# Side-chain swaps in an antibody against phosphoribosyl-ATP pyrophosphatase

The target is phosphoribosyl-ATP pyrophosphatase from Coriobacteriia: MGVRTANVQDGNIGQTMEGLAATIHGRREASPEASYTAKLLQGEEDSLLKKVIEEAGEVVMACKDNDRDHIRYEAGDLVYHLLVVLERYGVTIDELAGELNARMK

The starting antibody Fv, numbered sequentially along each chain: VH: EVQLVESGGGLVQPGGSLRLSCAASGYTFTSYAINWVRQAPGKGLEWVGRIETDDGDTQYSGKFKGRFTISADTSKNTAYLQMNSLRAEDTAVYYCARSPLYSGGLRGVWGQGTLVTVSS VL: DIQMTQSPSSLSASVGDRVTITCRSSQSYYDDFPVYYIEWYQQKPGKAPKLLIYKNFNLQSGVPSRFSGSGSGTDFTLTISSLQPEDFATYYCFQYLLDSNTFGQGTKVEIK

Predicted structure:
Amino acid sequence: MGVRTANVQDGNIGQTMEGLAATIHGRREASPEASYTAKLLQGEEDSLLKKVIEEAGEVVMACKDNDRDHIRYEAGDLVYHLLVVLERYGVTIDELAGELNARMK
Amino acid sequence: EVQLVESGGGLVQPGGSLRLSCAASGYTFTSYAINWVRQAPGKGLEWVGRIETDDGDTQYSGKFKGRFTISADTSKNTAYLQMNSLRAEDTAVYYCARSPLYSGGLRGVWGQGTLVTVSS
Amino acid sequence: DIQMTQSPSSLSASVGDRVTITCRSSQSYYDDFPVYYIEWYQQKPGKAPKLLIYKNFNLQSGVPSRFSGSGSGTDFTLTISSLQPEDFATYYCFQYLLDSNTFGQGTKVEIK
């Protein structure tokens, strides 16, 4: 039983990102005592920004261990915190998609 | 070999002051945070605070209300815990522990501890 | 600060037993995206604590695979699948959700 998250199934990354971003947006005025997302959105700025650095470091370490389950888990943590950053600074995932599409050939 | 060695513990009277040192070796000092954790005799572990050794940013447990100050000297690869207005309940073994920079966690190498006794 | 309550406070067990230690946090970490900022430590008398598990699931290098972490929400568990003579010690959980860093009170595992 080495699985970190039970019942992982493949999905549509675009739909998943849209859904997660919408959920994060819905928490912007929720109680910090009841929601970790609300605590990140409303709390000390550097507490959130440093999470991006922390989770990026975890991805690097998981890659050094060559552990696919661990890499997927830490990549999920990183993506989540990045989406919270985007919400806190008013950048939508559609705007992010626009940036990436403009640079893709 | 990564090592952390605490020093500076001893006997001190209530109301007194003491500075503990945590000398680090075997790694790049500014690539990791240093935490202080204490343990009163026969009791559990208690986080005191941390310093991010690259920029000097500190965090503290609110329990100590500004009586303790953490600092670092990167030229000596050493972190410090300055303890003021000491009380009997501050009697403990004090450990330093290394953790990743910018992590809230305590994952890392620990020293062997130094004993502080606050007694008349 | 977030409080961590360990149970049991102590237990007696025999070599080969399966041992389960639980920590309950005073604040739920459950949200629409659960996060797990939990570590588990082993401490023997006169020694510094030793990291066993980090981020709830990850076995520290050099730690035997009989140790594992699990749990979600408010309840987190350290399991020792088959207790060995060197495992008689006190165990602590540690949580670090944002600016709150706290240990559980400890669980002493003794020989029966």
């Amino acid at each position: 039983m080495g699985v970190r998250t039970a019942n992982v199934q493949d999905g549509n990354i675009g739909q998943t990102m849209e859904g997660l971003a919408a959920t994060i947006h819905g928490r912007r005025e929720a109680s910090p005592e009841a929601s970790y997302t609300a605590k990140l959105l409303q709390g000390e700025e550097d507490s959130l920004l440093k999470k991006v650095i922390e989770e990026a470091g975890e991805v690097v370490m998981a890659c050094k261990d060559n552990d696919r389950d661990h890499i997927r888990y830490e990549a999920g943590d990183l993506v989540y915190h990045l989406l919270v950053v985007l919400e806190r600074y008013g950048v939508t995932i559609d705007e992010l998609a626009g940036e990436l599409n403009a640079r893709m050939k | 070999e990564v090592q952390l060695v605490e020093s500076g513990g001893g006997l001190v009277q209530p109301g007194g002051s003491l500075r503990l040192s945590c000398a680090a070796s075997g790694y790049t000092f500014t690539s990791y945070a240093i935490n202080w954790v204490r343990q009163a005799p026969g009791k559990g572990l208690e986080w005191v605070g941390r310093i991010e050794t690259d920029d000097g940013d500190t965090q503290y447990s609110g329990k100590f209300k500004g009586r303790f100050t953490i600092s670092a000297d990167t030229s000596k690869n050493t972190a410090y815990l300055q303890m003021n207005s000491l009380r009997a309940e501050d009697t403990a073994v004090y450990y330093c522990a290394r953790s990743p920079l910018y992590s809230g966690g305590l994952r890392g190498v620990w020293g062997q501890g130094t004993l502080v006794t606050v007694s008349s | 600060d977030i409080q961590m309550t360990q149970s049991p406070s102590s237990l007696s067990a025999s070599v080969g037993d399966r041992v389960t230690i639980t920590c309950r946090s005073s604040q739920s970490y459950y949200d629409d995206f659960p996060v797990y900022y939990i570590e588990w430590y082993q401490q023997k008398p006169g020694k510094a604590p030793k990291l066993l598990i980090y981020k709830n699931f990850n076995l520290q290098s050099g730690v035997p695979s009989r140790f594992s972490g699990s749990g979600s929400g408010t309840d987190f568990t350290l399991t020792i699948s088959s207790l060995q003579p060197e495992d008689f010690a006190t165990y602590y959980c540690f949580q670090y959700l944002l600016d709150s860093n706290t240990f559980g009170q400890g669980t002493k595992v003794e020989i029966k």

All structures and binding effects described here are computed predictions, not laboratory measurements.

## 1. H:Tyr102Asn/L:Asp99Phe

These swaps in heavy (H:) and light (L:) CDR3 leave predicted binding essentially unchanged. H:Asn102 keeps the tyrosine's packing against target Ile53 but loses Lys50 (target residues carry no prefix). L:Phe99 gives up a hydrogen bond to Ser47 and rests against Lys50, perhaps compensating. The starting design remains the parent, which only an improved variant replaces.

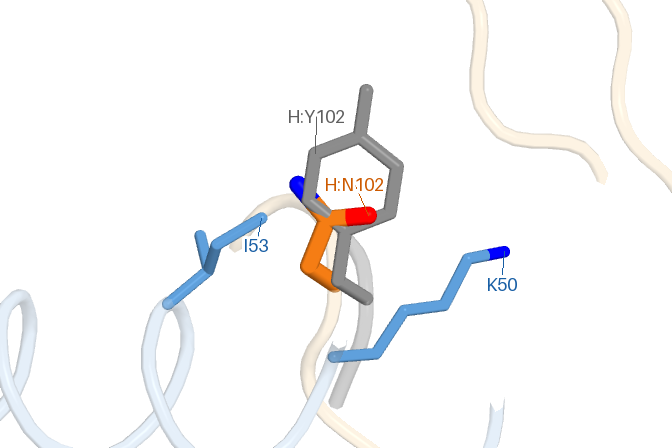
H:Tyr102Asn beside Lys50 and Ile53, with the old side chain gray, the new one orange and target residues blue. These views use one predicted model apiece and draw its polar contacts as dashes; the text goes by what most predictions agree on, which may be fewer bonds.

## 2. L:Asp32Asn/L:Phe33Tyr

Predicted binding is sharply reduced by this CDR-L1 pair. In the parent, L:Asp32 forms a salt bridge with Arg27, and L:Phe33 nestles among Leu20, Gly76, Asp77 and Tyr80. The variant cannot be placed reliably, so the lost charge and the added hydroxyl are both suspects.

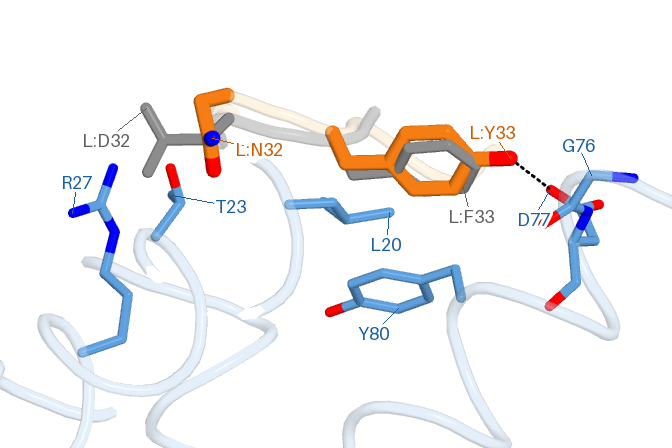
L:Asp32Asn/L:Phe33Tyr with Leu20, Arg27, Asp77 and Tyr80.

## 3. L:Tyr54Glu/L:Phe57Glu

Glutamates in the framework and CDR-L2 reduce predicted binding. L:Tyr54 only grazes Asp65 and His70, whereas L:Glu54 hydrogen-bonds to His70 but lies near Glu58 and Glu74, which probably repel it. L:Glu57 keeps the phenylalanine's packing against Tyr73 and adds a hydrogen bond there, but loses Arg4.

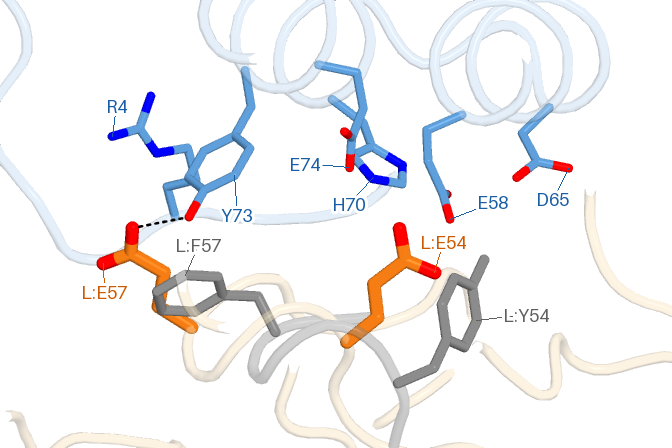
L:Tyr54Glu/L:Phe57Glu with Arg4, Glu58, His70, Tyr73 and Glu74.

## 4. L:Asp31Lys

This charge reversal in CDR-L1 greatly reduces predicted binding. The parent's aspartate hydrogen-bonds to Ser35, Thr37 and the backbone of Tyr36 and Thr37. No dependable structure emerges for the variant, but a long, positive side chain may fit poorly near Arg27.

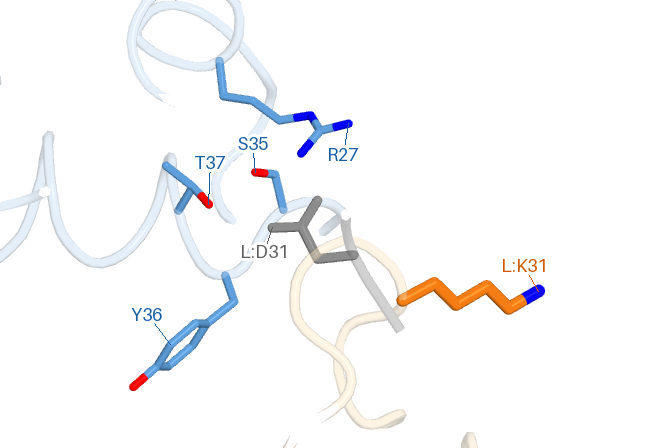
L:Asp31Lys with Arg27, Ser35, Tyr36 and Thr37.

## 5. L:Asn58Arg

With arginine at this CDR-L2 position, predicted binding is strongly reduced. The asparagine hydrogen-bonds to Arg4 and His70. Where its replacement sits is uncertain, though crowding and repulsion from Arg4 are plausible.

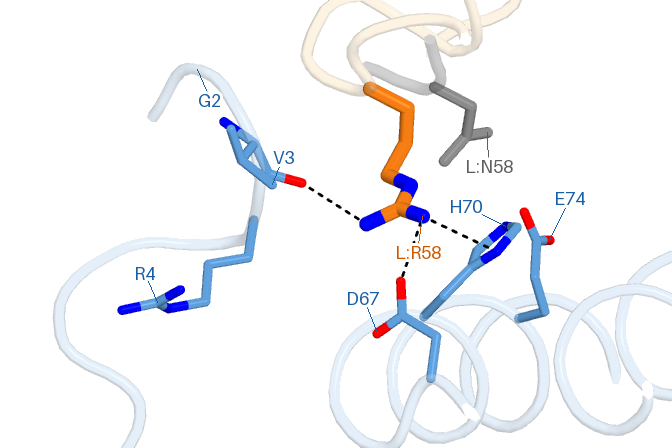
L:Asn58Arg with Arg4, Asp67, His70 and Glu74.

## 6. H:Arg107Ser/L:Asp31Arg

Predicted binding is greatly reduced, and the complex is poorly defined. The CDR-H3 swap removes the charge that pairs with Glu58, while the CDR-L1 swap again puts a long cation near Arg27. Variant 4 suggests that the latter could suffice, leaving the serine's cost unknown.

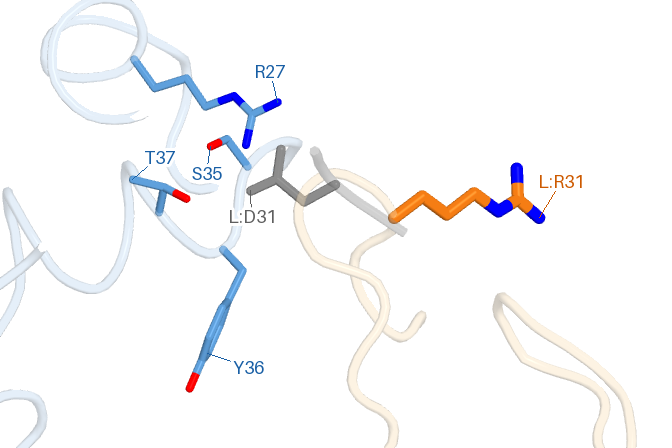
L:Asp31Arg with Arg27, Ser35, Tyr36 and Thr37.

## 7. L:Tyr37Phe/L:Phe57Arg

Together these swaps reduce predicted binding. L:Tyr37 in CDR-L1 hydrogen-bonds to Lys51, Glu55 and His81, which a ring without a hydroxyl cannot do. The other swap replaces a ring lying against Arg4 and Tyr73 with a positive charge. Either could hurt, and no trustworthy geometry separates them.

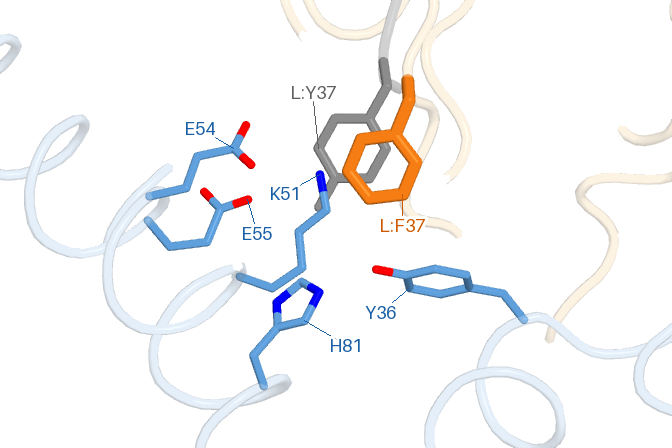
L:Tyr37Phe with Lys51, Glu55 and His81.

## 8. H:Ser103Ala/H:Arg107Glu

This CDR-H3 pair leaves predicted binding much reduced. Alanine lacks the hydroxyl that bonds to Glu54, and glutamate puts a negative charge where arginine paired with Glu58. Repulsion is a reasonable inference, although the variant's placement is unresolved.

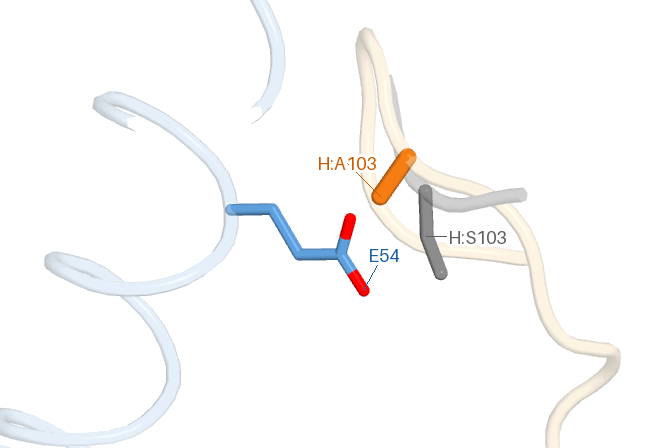
H:Ser103Ala beside Glu54.

## 9. H:Ser31Asp

Predicted binding is about the same after this CDR-H1 swap. Neither residue touches the target consistently, which probably explains the tolerance. Elsewhere, a new hydrogen bond from L:Gln27 to the Glu33 backbone brings no evident benefit.

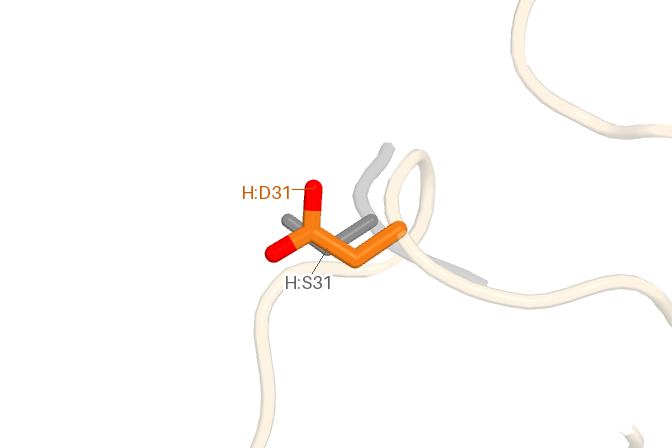
H:Ser31Asp, with no target residue close enough to draw.

## 10. H:Ser103Gly

Removing this side chain leaves predicted binding practically unchanged. Glycine loses the serine's hydrogen bond and only brushes Glu54, while H:Glu52 and H:Asp55 gain salt bridges to Lys50. The serine's bond is either dispensable or offset by those gains.

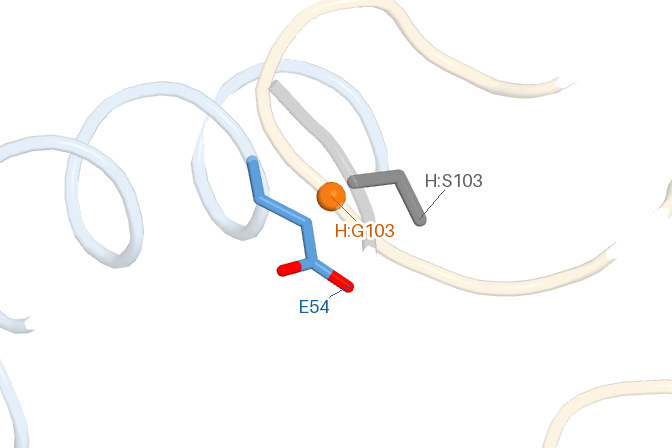
H:Ser103Gly beside Glu54.

## 11. L:Val35His/L:Asn58Arg

Here predicted binding is reduced, with no reliable bound arrangement. Histidine replaces a CDR-L1 valine that leans on Tyr36, and arginine again replaces the partner of Arg4 and His70. The loss is milder than with L:Asn58Arg alone, a difference the contacts do not explain.

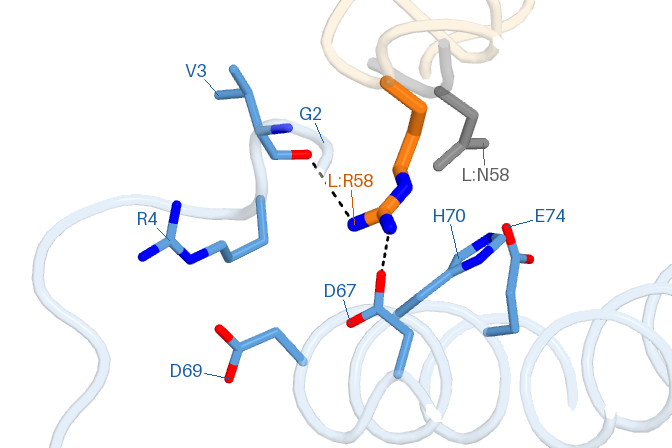
L:Asn58Arg with Arg4, Asp69, His70 and Glu74.

## 12. L:Tyr37Gln/L:Lys55His

The pair sharply reduces predicted binding. L:Lys55 in CDR-L2 forms salt bridges with Glu55, Glu74 and Asp77, and a shorter, mostly neutral histidine probably serves that acidic cluster poorly. Glutamine may also fall short of the tyrosine's partners, Lys51, Glu55 and His81. The new contacts cannot be assigned with confidence.

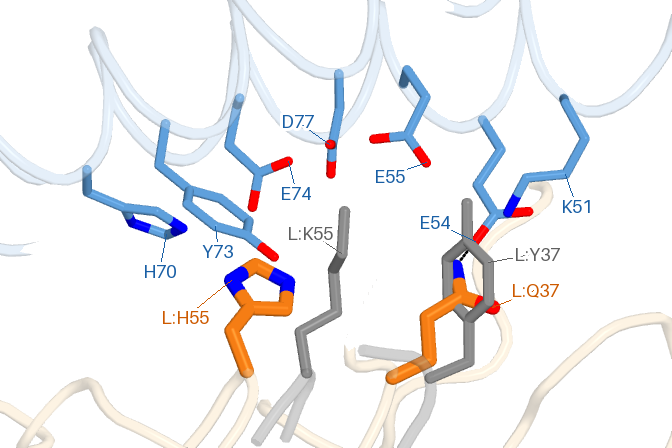
L:Tyr37Gln/L:Lys55His with Lys51, Glu55, Glu74 and Asp77.

## 13. L:Phe57Lys

Predicted binding is reduced by this swap alone. The lysine's position is unclear, but it offers no flat ring for Arg4 and Tyr73 to pack against. Losing that surface could also contribute in variants 3 and 7, where replacements of either charge appear.

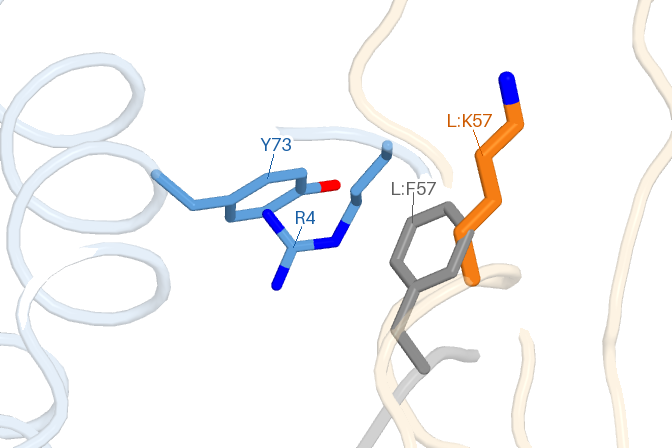
L:Phe57Lys with Arg4 and Tyr73.

## 14. L:Asp31Gly

With glycine, predicted binding is essentially unchanged. The aspartate's hydrogen bonds to Ser35, Tyr36 and Thr37 vanish at little apparent cost. Variant 4 therefore probably suffers from the charge or bulk it adds, more than from the bonds it removes.

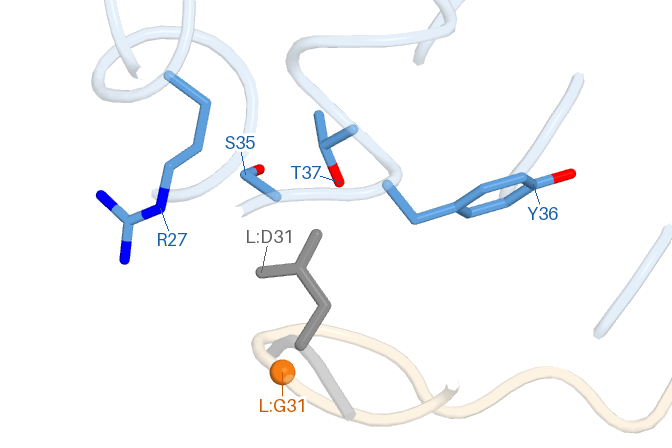
L:Asp31Gly with Arg27, Ser35, Tyr36 and Thr37.

## 15. L:Phe33Trp

A larger ring in CDR-L1 improves predicted binding. Tryptophan keeps the packing against Leu20 and Tyr80, reaches Tyr36 and hydrogen-bonds to Asp77. An indole, with its broad surface and NH donor, seems to suit this partly hydrophobic, partly acidic site. L:Tyr30 also gains contacts with Pro32, Ala34 and Ser35, while H:Asp57 and H:Tyr102 release Lys50. This variant becomes the parent.

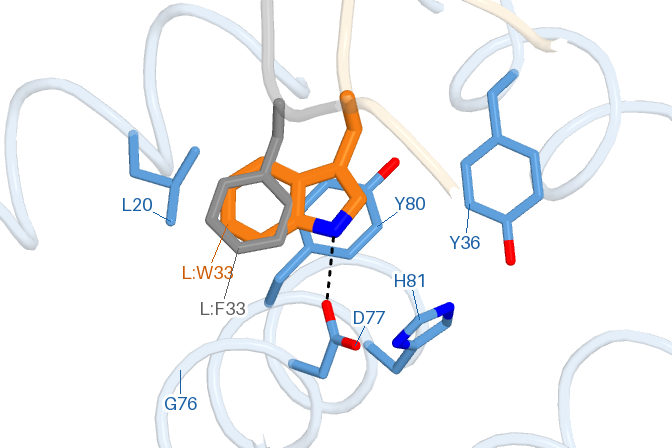
L:Phe33Trp with Leu20, Tyr36, Asp77 and Tyr80.

## 16. H:Pro100Arg

Predicted binding is greatly improved by this CDR-H3 swap. Proline makes no lasting target contact, whereas arginine forms a salt bridge with Glu58 and lies against Met61. The H:Gly104 backbone also gains a hydrogen bond to Glu54, perhaps because the loop can adjust without proline. The arginine joins L:Trp33 in the parent.

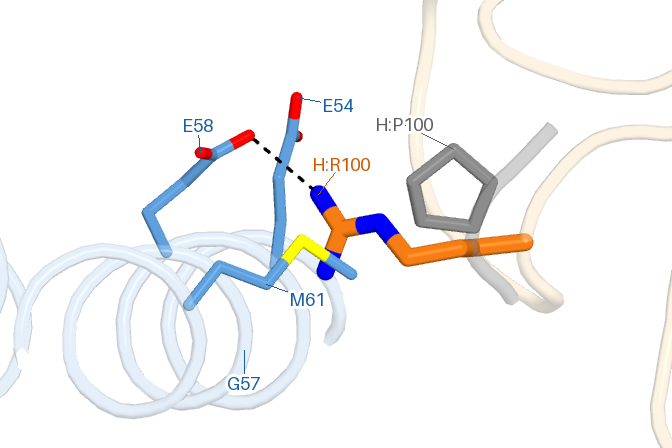
H:Pro100Arg with Glu54, Gly57, Glu58 and Met61.

## 17. L:Phe57Leu/L:Asp99Ser

These swaps strongly reduce predicted binding. Leucine still touches Arg4 and Tyr73, and serine, which makes no stable contact, removes a negative charge now lying near Glu44. Those local changes hardly explain the drop. Elsewhere, H:Arg100 loses Met61 and H:Gly104 loses its bond to Glu54, suggesting a wider shift that cannot be pinned on either swap.

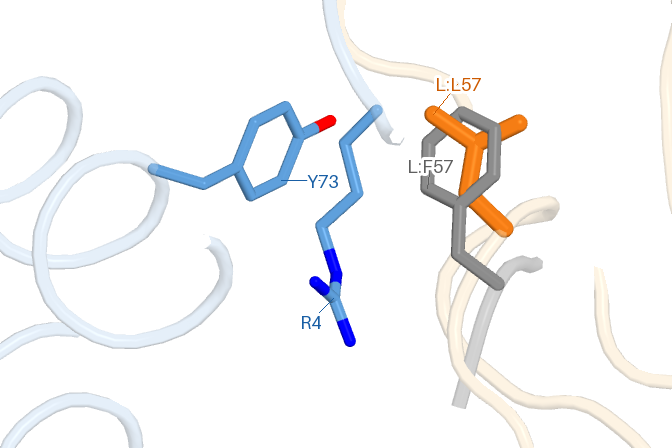
L:Phe57Leu with Arg4 and Tyr73.

## 18. L:Gln27Ser/L:Asp32Val

With this CDR-L1 pair, predicted binding is improved. Neither residue at L:27 holds a steady contact. In the current parent, L:Asp32 pairs with Arg27 and hydrogen-bonds to Ser35, Tyr36 and Thr37, whereas valine simply packs against Thr23 and Arg27. L:Tyr30 loses contacts as L:Tyr29 settles against Glu33 and Ser35 and bonds backbone to backbone with Tyr36. The gain may come from this rearrangement, though neither swap is tested alone. Both are kept.

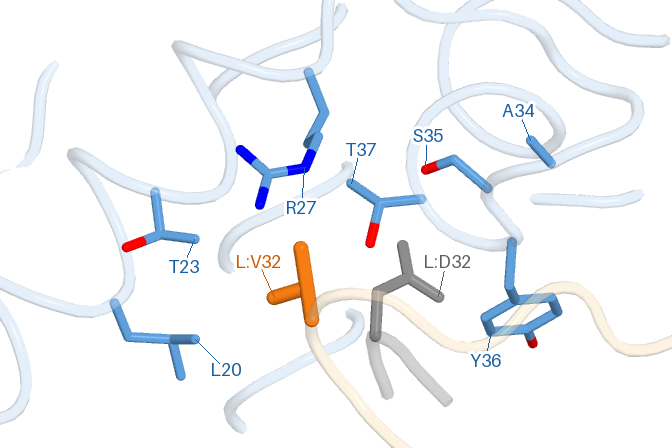
L:Asp32Val with Thr23, Arg27, Ser35, Tyr36 and Thr37.

## What the target wants

The best design carries H:Pro100Arg/L:Gln27Ser/L:Asp32Val/L:Phe33Trp, and its predicted binding is greatly improved over the start, with a confidently modelled interface.

Its sequence: VH: EVQLVESGGGLVQPGGSLRLSCAASGYTFTSYAINWVRQAPGKGLEWVGRIETDDGDTQYSGKFKGRFTISADTSKNTAYLQMNSLRAEDTAVYYCARSRLYSGGLRGVWGQGTLVTVSS VL: DIQMTQSPSSLSASVGDRVTITCRSSSSYYDVWPVYYIEWYQQKPGKAPKLLIYKNFNLQSGVPSRFSGSGSGTDFTLTISSLQPEDFATYYCFQYLLDSNTFGQGTKVEIK

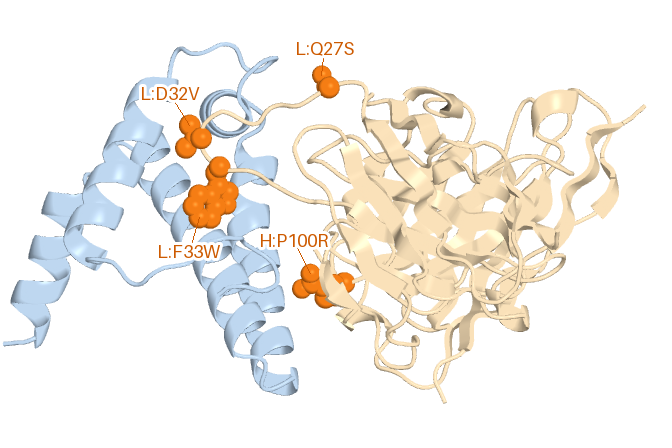
The final complex, with the target pale blue, the binder pale orange and the changed side chains as orange spheres.

The predictions favor positive side chains facing the target's acidic helical surface: H:Arg100 and H:Arg107 at Glu58, and L:Lys55 among Glu55, Glu74 and Asp77. They also favor aromatic rings: L:Trp33 between Leu20 and Tyr80 with its bond to Asp77, L:Phe57 against Arg4 and Tyr73, and L:Tyr37 bonding to Lys51 and Glu55. A compact, neutral asparagine suits L:58. Single swaps support the choices at H:100, L:33, L:57 and L:58, while the others, like valine at L:32, rest on paired swaps and modelled contacts.

Some hydrogen bonds appear optional, since L:31 and H:103 each accept glycine. The predictions argue against long cations at L:31 or L:58, near the target's own arginines, and against removing the ring at L:57. More tentatively, they disfavor acidic side chains at L:54 or H:107, next to Glu58.